The target was an S-layer homology domain-containing protein from Lysinibacillus.

Target sequence: MHLAYTDLNGFWGAKEVAILEEYGLIDIFNGEKFEPKKPVTREEMAYITARYLEGMEVDVAQVSKNNSFTDKNQMRQETVEAIGLLQHLGILNGTNGKFNPKGNLTRAEVSKILTLTLMLVSEEE

Starting minibinder sequence: MSKLKPEDTSKQIAILLIMIHLAKEFGVPISEIKELLKKLIEKNKKKDPEVADFFKEILKLVEENLN

The two are predicted to dock like this:
Amino acid sequence: MHLAYTDLNGFWGAKEVAILEEYGLIDIFNGEKFEPKKPVTREEMAYITARYLEGMEVDVAQVSKNNSFTDKNQMRQETVEAIGLLQHLGILNGTNGKFNPKGNLTRAEVSKILTLTLMLVSEEE
Amino acid sequence: MSKLKPEDTSKQIAILLIMIHLAKEFGVPISEIKELLKKLIEKNKKKDPEVADFFKEILKLVEENLN
Repeated sequence: MHLAYTDLNGFWGAKEVAILEEYGLIDIFNGEKFEPKKPVTREEMAYITARYLEGMEVDVAQVSKNNSFTDKNQMRQETVEAIGLLQHLGILNGTNGKFNPKGNLTRAEVSKILTLTLMLVSEEE
Repeated sequence: MSKLKPEDTSKQIAILLIMIHLAKEFGVPISEIKELLKKLIEKNKKKDPEVADFFKEILKLVEENLN
């Protein structure tokens, strides 16, 4: 049993979490617990989504990662560029110039994120 | 520019399964996710069979673990 997370016994995805931990892809879920039943925040989802796109080698090199949200100071350092990237890809957006990084996503937002991300992966040039 | 390599495949499966798990915890119906995967499998079946096979493996794992 690995020391990073103490709450994965019985979680079907424990092996997957361990793989992601090995590659440093979920270090945004810090602390002793992964909390597999807890909804993630908007910035946490943005981070994971951006890391997935990077790992699938989706060509986003020409897409701006600029983050101009007025609440940028509330974001964790590691999520700032991920949020900018997803905004410019149209995958995840803010409201009235604010991203609300600590807030929860709506079901509709999560569905849109998943759909657009997978469509981007499945598209050829 | 889909480039599914053996080493990357395990990582990509893990990331996507965790993303799908998180979507389920937000209340996205698993049936909608499975329907999306089936459409993507069909879309890529002829023109990029490796991508279609990736989504097939994801669909299998979703059916085994998230239903």

All structures and outcomes here are computed predictions, untested by experiment.

The binder mutation F55N, when compared with the starting design, produced far looser predicted binding. F55, in helix 3, had only grazed target L118 and S122, yet with asparagine the binder could not be reliably placed on the target. Such light contacts did not explain the loss; the phenylalanine may have supported the binder's own fold. The starting design remained the incumbent, the best design so far.

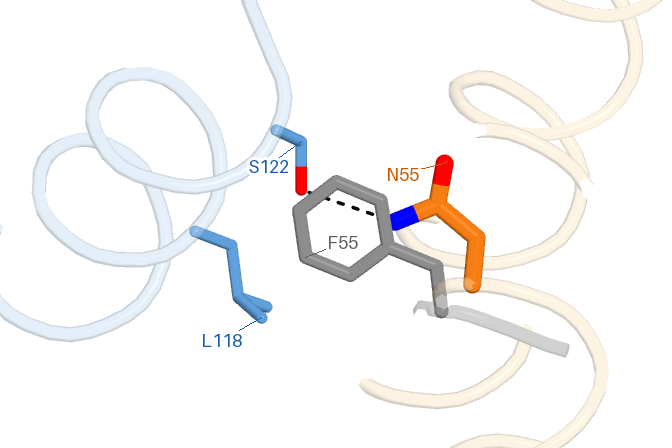
Binder mutation F55N beside target L118 and S122, with the old side chain in gray, the new one in orange and target residues in blue. Here and below, any dashes link polar atoms that lie close in one sampled model; the text follows the consensus of the predictions, so the two can differ.

There was reason to expect that A14L made binding far weaker. In binder helix 1, A14 had rested against target E16, I19 and L20, and with leucine no dependable bound arrangement emerged. A space that suited a methyl group probably could not hold a larger, branched side chain. Alanine was kept.

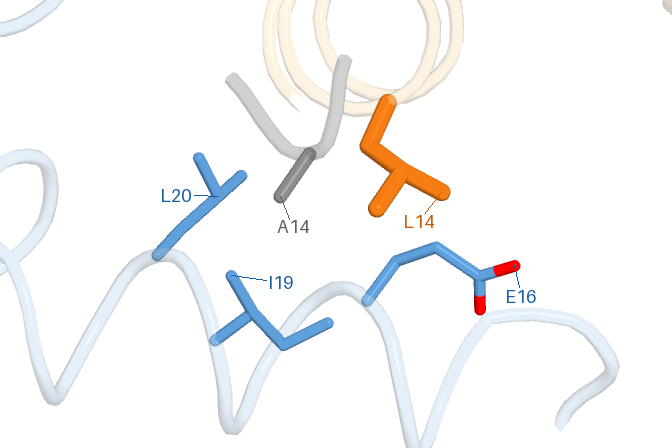
Binder mutation A14L with target E16, I19 and L20.

The I33W variant was predicted to be a worse binder than the incumbent. I33, in helix 2, had lain against target L114, and tryptophan reached S111 as well. Binder M19 gained target L114, but binder Q12, I15 and V28 lost their respective contacts with target G55, L25 and S111. The bulky ring seemed to shift the binder's seating, and it was not adopted.

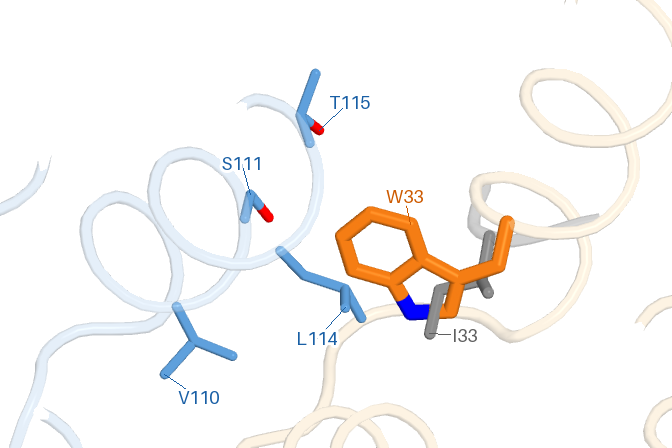
Binder mutation I33W with target V110, S111, L114 and T115.

The L22F variant was predicted to associate with the target more readily than the incumbent. Leucine, in helix 1, had reached only target V40, whereas phenylalanine also met F29, F34 and M45. The larger ring apparently filled a hydrophobic, partly aromatic pocket that leucine had left underused. L22F was carried forward.

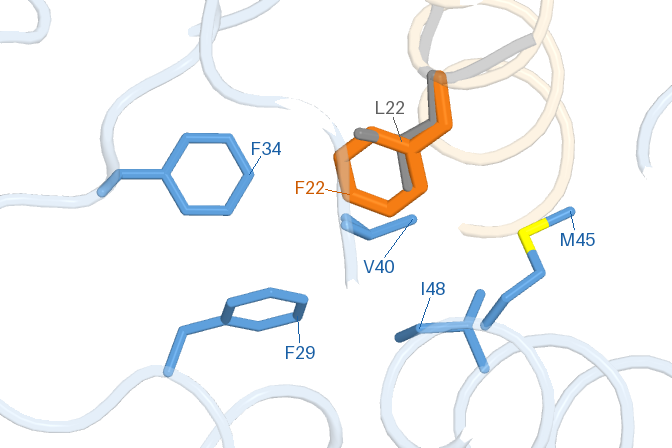
Binder mutation L22F among target F29, F34, V40, M45 and I48.

F22T, when compared with this new incumbent, produced far looser modelled binding. Threonine retained target V40 and M45 but no longer reached F29 or F34. Along the same helix, binder I18, H21 and E25 stopped packing against target F11, P36 and K37. A small, polar side chain presumably left the pocket underfilled and unsettled its neighbors, so F22 stayed.

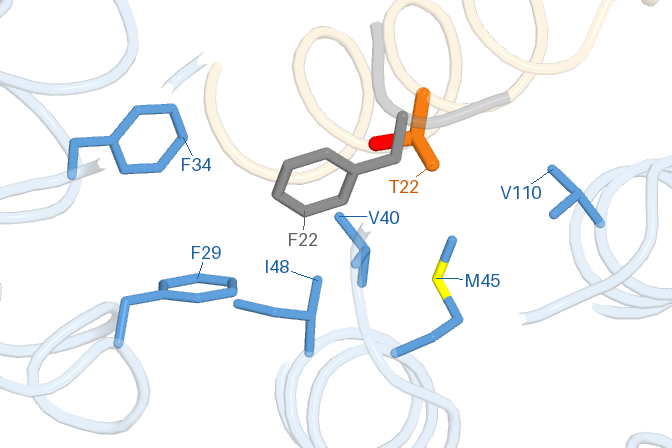
Binder mutation F22T among target F29, F34, V40 and M45.

N65Y was expected to make binding neither stronger nor weaker. Asparagine and tyrosine both leaned on target W12 from the end of binder helix 3. Aromatic rings can pair favorably, but this one found no additional partner, and the incumbent was unchanged.

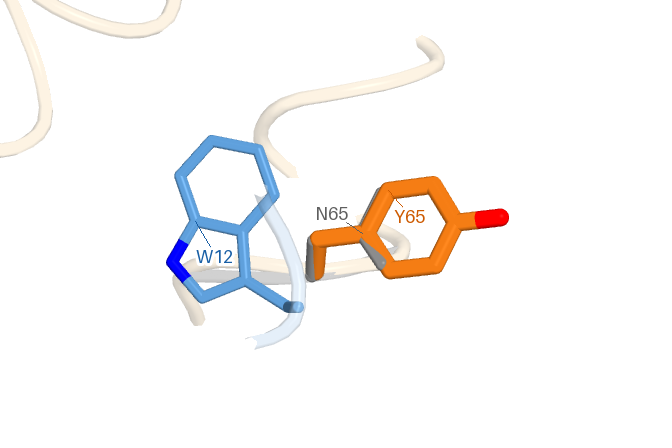
Binder mutation N65Y beside target W12.

The A14K variant was computed to be a far worse binder than the incumbent. Lysine kept target I19 but lost E16 and L20, forming no salt bridge with the glutamate. Nearby, binder K11 lost target L25, and binder Q12 lost target G55 and a hydrogen bond to the Y52 backbone. A new salt bridge from binder K43 to target E123 did not compensate. As with leucine, crowding was the likely cause, and A14 remained.

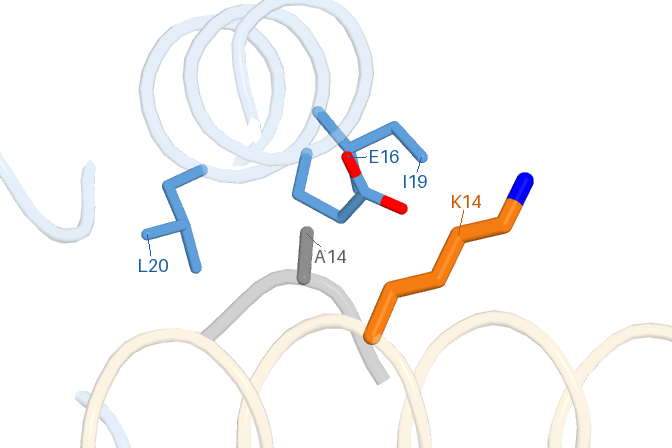
Binder mutation A14K with target E16, I19 and L20.

The N65R variant was predicted to associate about as readily as the incumbent. Arginine preserved the packing against target W12, hydrogen-bonded to its backbone and formed a salt bridge with target E16. Binder I18 and F22 also picked up target V17 and I48. The added contacts brought no clear benefit, perhaps because exposed polar groups interact nearly as well with water. The mutation was set aside.

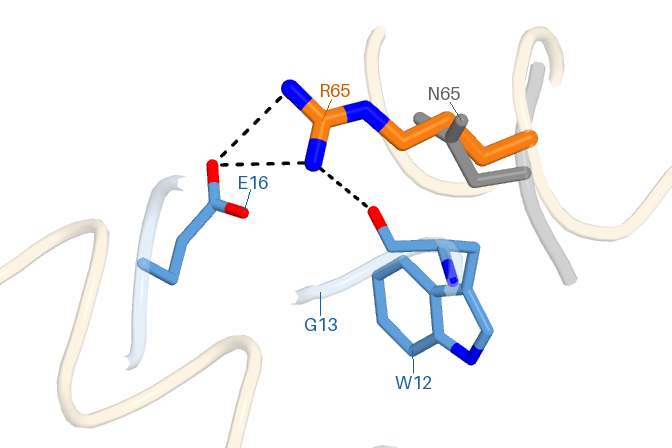
Binder mutation N65R with target W12, G13 and E16.

H21F, when compared with the incumbent, produced looser predicted binding. From helix 1, both rings touched target F11, W12 and P36, but only histidine could hydrogen-bond to the P36 backbone. Binder L17 and E25 also lost target W12 and K37, while binder M19 traded target I48 for M45. The hydrogen bond plausibly helped position this stretch of helix, and histidine was retained.

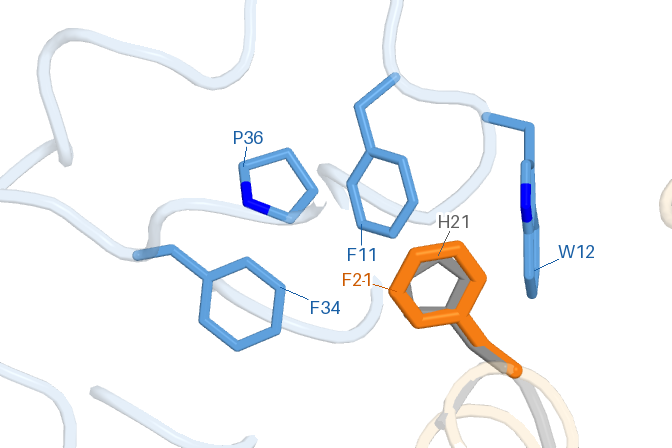
Binder mutation H21F among target F11, W12, F34 and P36.

There was reason to expect that N44T left binding strength about the same. Either small polar residue in helix 2 sat against target S122, and binder F22 gained target I48 without evident effect. The two side chains appeared interchangeable here, so the incumbent stood.

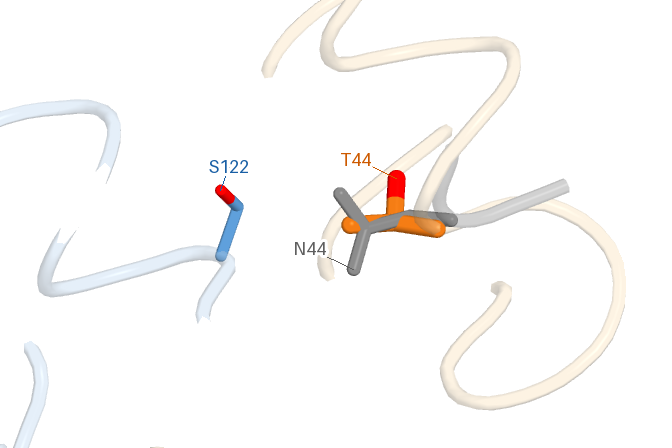
Binder mutation N44T beside target S122.

The L36D variant was modelled as a worse binder than the incumbent. L36, in helix 2, had covered target T115 and L118, while aspartate scarcely reached T115. Among other shifts, binder E32 lost its hydrogen bond to target S111. A short, charged side chain was probably a poor match for this largely nonpolar patch, and leucine stayed.

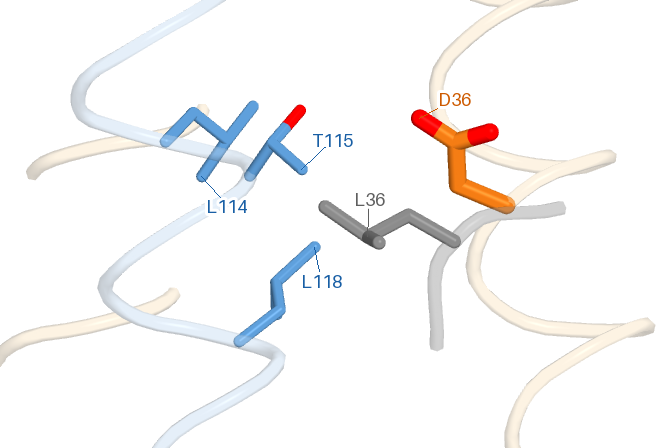
Binder mutation L36D with target L114, T115 and L118.

The N65F variant was expected to associate with the target about as readily as the incumbent. Phenylalanine lay against target W12, just as asparagine, tyrosine and arginine had. Similar outcomes from such different chemistries suggested a tolerant position at the edge of the interface. N65 was left in place.

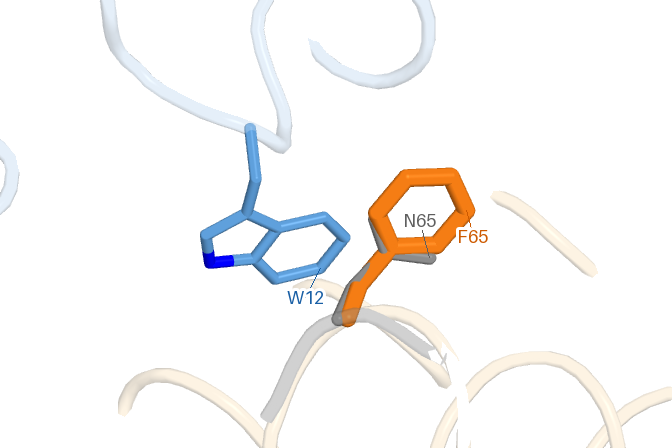
Binder mutation N65F beside target W12.

A14G, when compared with the incumbent, produced looser computed binding. Glycine lost target I19 and only brushed E16 and L20. Binder I18 lost those latter residues too, although it gained target V17. Removing the methyl group probably left a gap and made the helix more flexible. The penalty was milder than for leucine or lysine, but alanine fared better than smaller and larger residues alike and was kept.

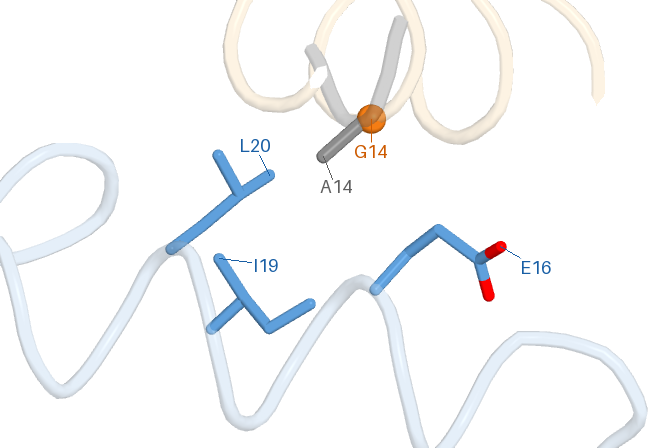
Binder mutation A14G with target E16, I19 and L20.

Q12D was expected to make binding weaker. Glutamine, in helix 1, had hydrogen-bonded to the backbone of target Y52 and rested on G55 and M56; aspartate merely skimmed Y52. Binder F54 also lost target M56. Aspartate is shorter and cannot donate a hydrogen bond to a backbone carbonyl, and either difference could have mattered. Q12 remained.

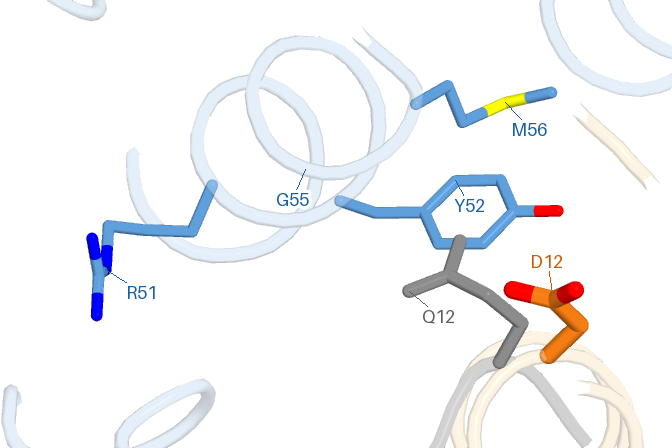
Binder mutation Q12D with target R51, Y52, G55 and M56.

The F26Y variant was predicted to be a better binder than the incumbent. At the end of helix 1, phenylalanine had nestled among target P39, V40, L105 and V110. Tyrosine occupied much the same site, added target N104 and hydrogen-bonded to the backbones of V40 and L105. Its hydroxyl seemed to satisfy backbone groups in these target loops while the ring preserved the packing. F26Y joined L22F in the incumbent.

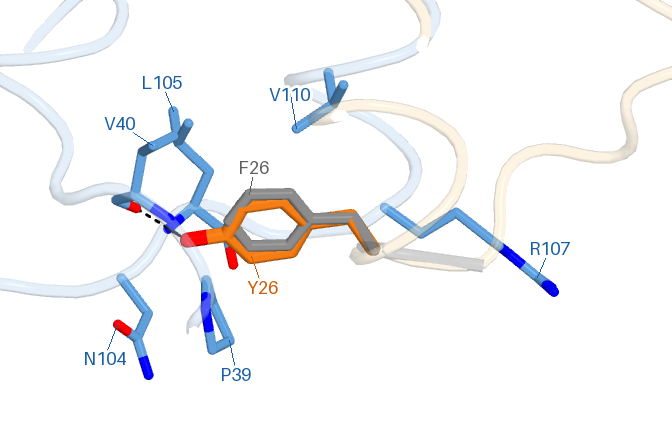
Binder mutation F26Y among target P39, V40, N104, L105 and V110.

Y26K, when compared with the updated incumbent, produced looser predicted binding. Lysine still touched target L105 and V110 and bonded to the L105 backbone, but it gave up P39, N104 and the bond to V40. A flexible chain apparently could not replace a rigid ring that bridged both loops, so tyrosine stayed.

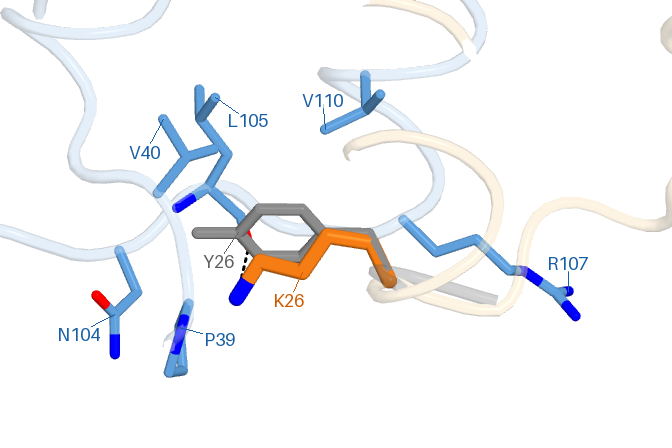
Binder mutation Y26K among target P39, V40, N104, L105 and V110.

There was reason to expect that K5V made binding neither stronger nor weaker. K5, in the binder's opening loop, had no persistent target partner, and valine made only glancing contact with target M56. The position probably lay too far out to contribute much, and the mutation was not kept.

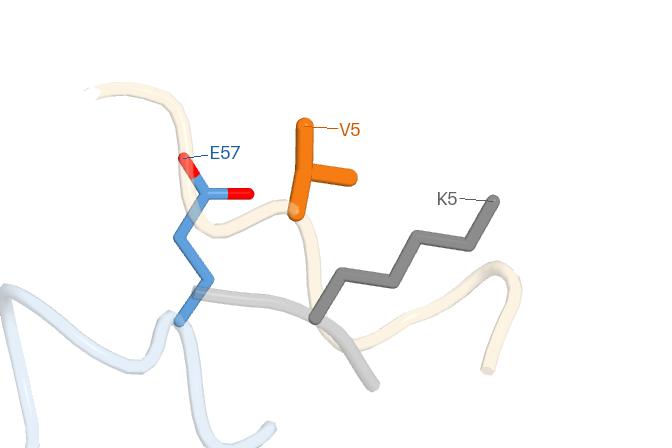
Binder mutation K5V with target E57.

The F54L variant was computed to be about as good a binder as the incumbent. From helix 3, leucine met target M56 as phenylalanine had, suggesting that this contact did not require a ring. Binder Q12 lost its hydrogen bond to the target Y52 backbone at no evident cost. The incumbent kept F54.

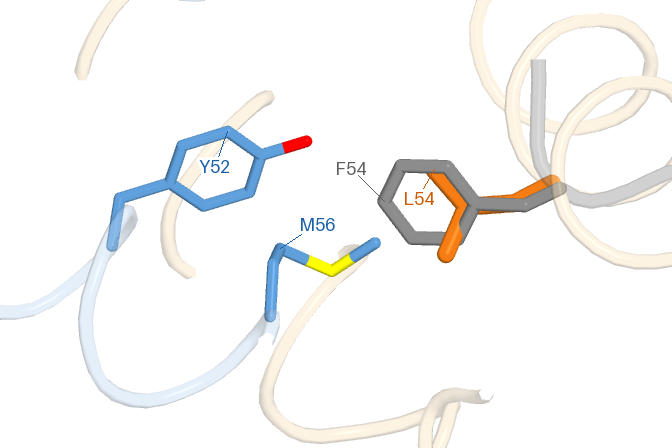
Binder mutation F54L beside target Y52 and M56.

The F54Y variant was predicted to associate more readily than the incumbent. Tyrosine retained target M56 and added both packing and a hydrogen bond with target Y52. Binder Q12 moved its backbone hydrogen bond from target Y52 to G55. Binder I15 exchanged target L25 for R51, binder M19 gained target L114, and binder L36 lost target L118. Since leucine had only matched phenylalanine, the gain plausibly came from the hydroxyl and the adjustments around it. F54Y was adopted.

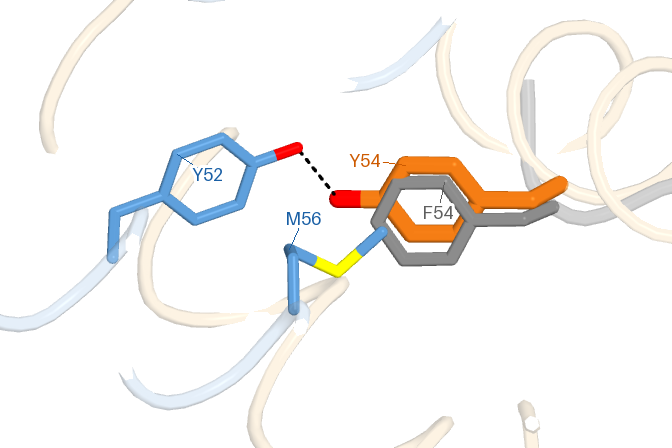
Binder mutation F54Y beside target Y52 and M56.

The best design overall combined L22F, F26Y and F54Y. It was predicted to bind far better than the starting design, with a confidently modelled interface.

Final binder sequence: MSKLKPEDTSKQIAILLIMIHFAKEYGVPISEIKELLKKLIEKNKKKDPEVADYFKEILKLVEENLN

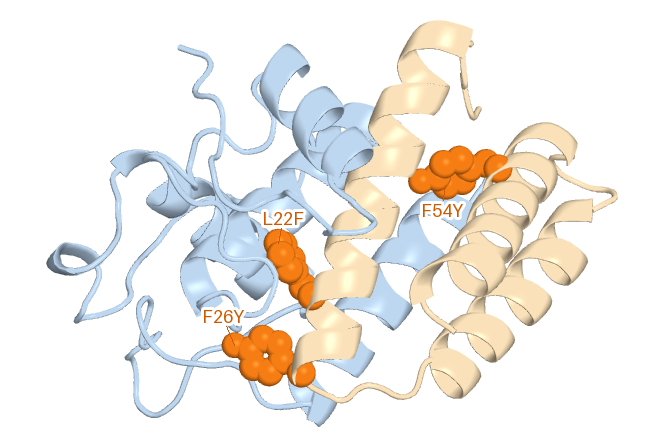
The whole final complex, with the target in pale blue, the binder in pale orange and the side chains that differ from the start as orange spheres.

Taken together, the predictions favored a binder whose helix 1 carried most of the interface, laying hydrophobic I15, L16, I18, M19 and I20 across target L20, I48, Y52, L114 and L118. On that helix, they preferred alanine in the tight space at position 14 and phenylalanine at 22, in the pocket formed by target F29, F34, V40 and M45. They also favored side chains that both packed and hydrogen-bonded: binder Q12 at target G55, binder H21 at target F11, W12 and P36, binder Y26 between target V40 and L105, and binder Y54, from helix 3, at target Y52. In supporting roles, they favored keeping the binder's hydrophobic I33, L36 and F55.

The binder changes they disfavored were larger residues or glycine at 14, a small polar residue at 22 or 55, aspartate at 12 or 36, phenylalanine at 21, lysine in place of tyrosine at 26, and tryptophan at 33. Binder positions 5, 44 and 65 tolerated the substitutions tried but offered no predicted gain.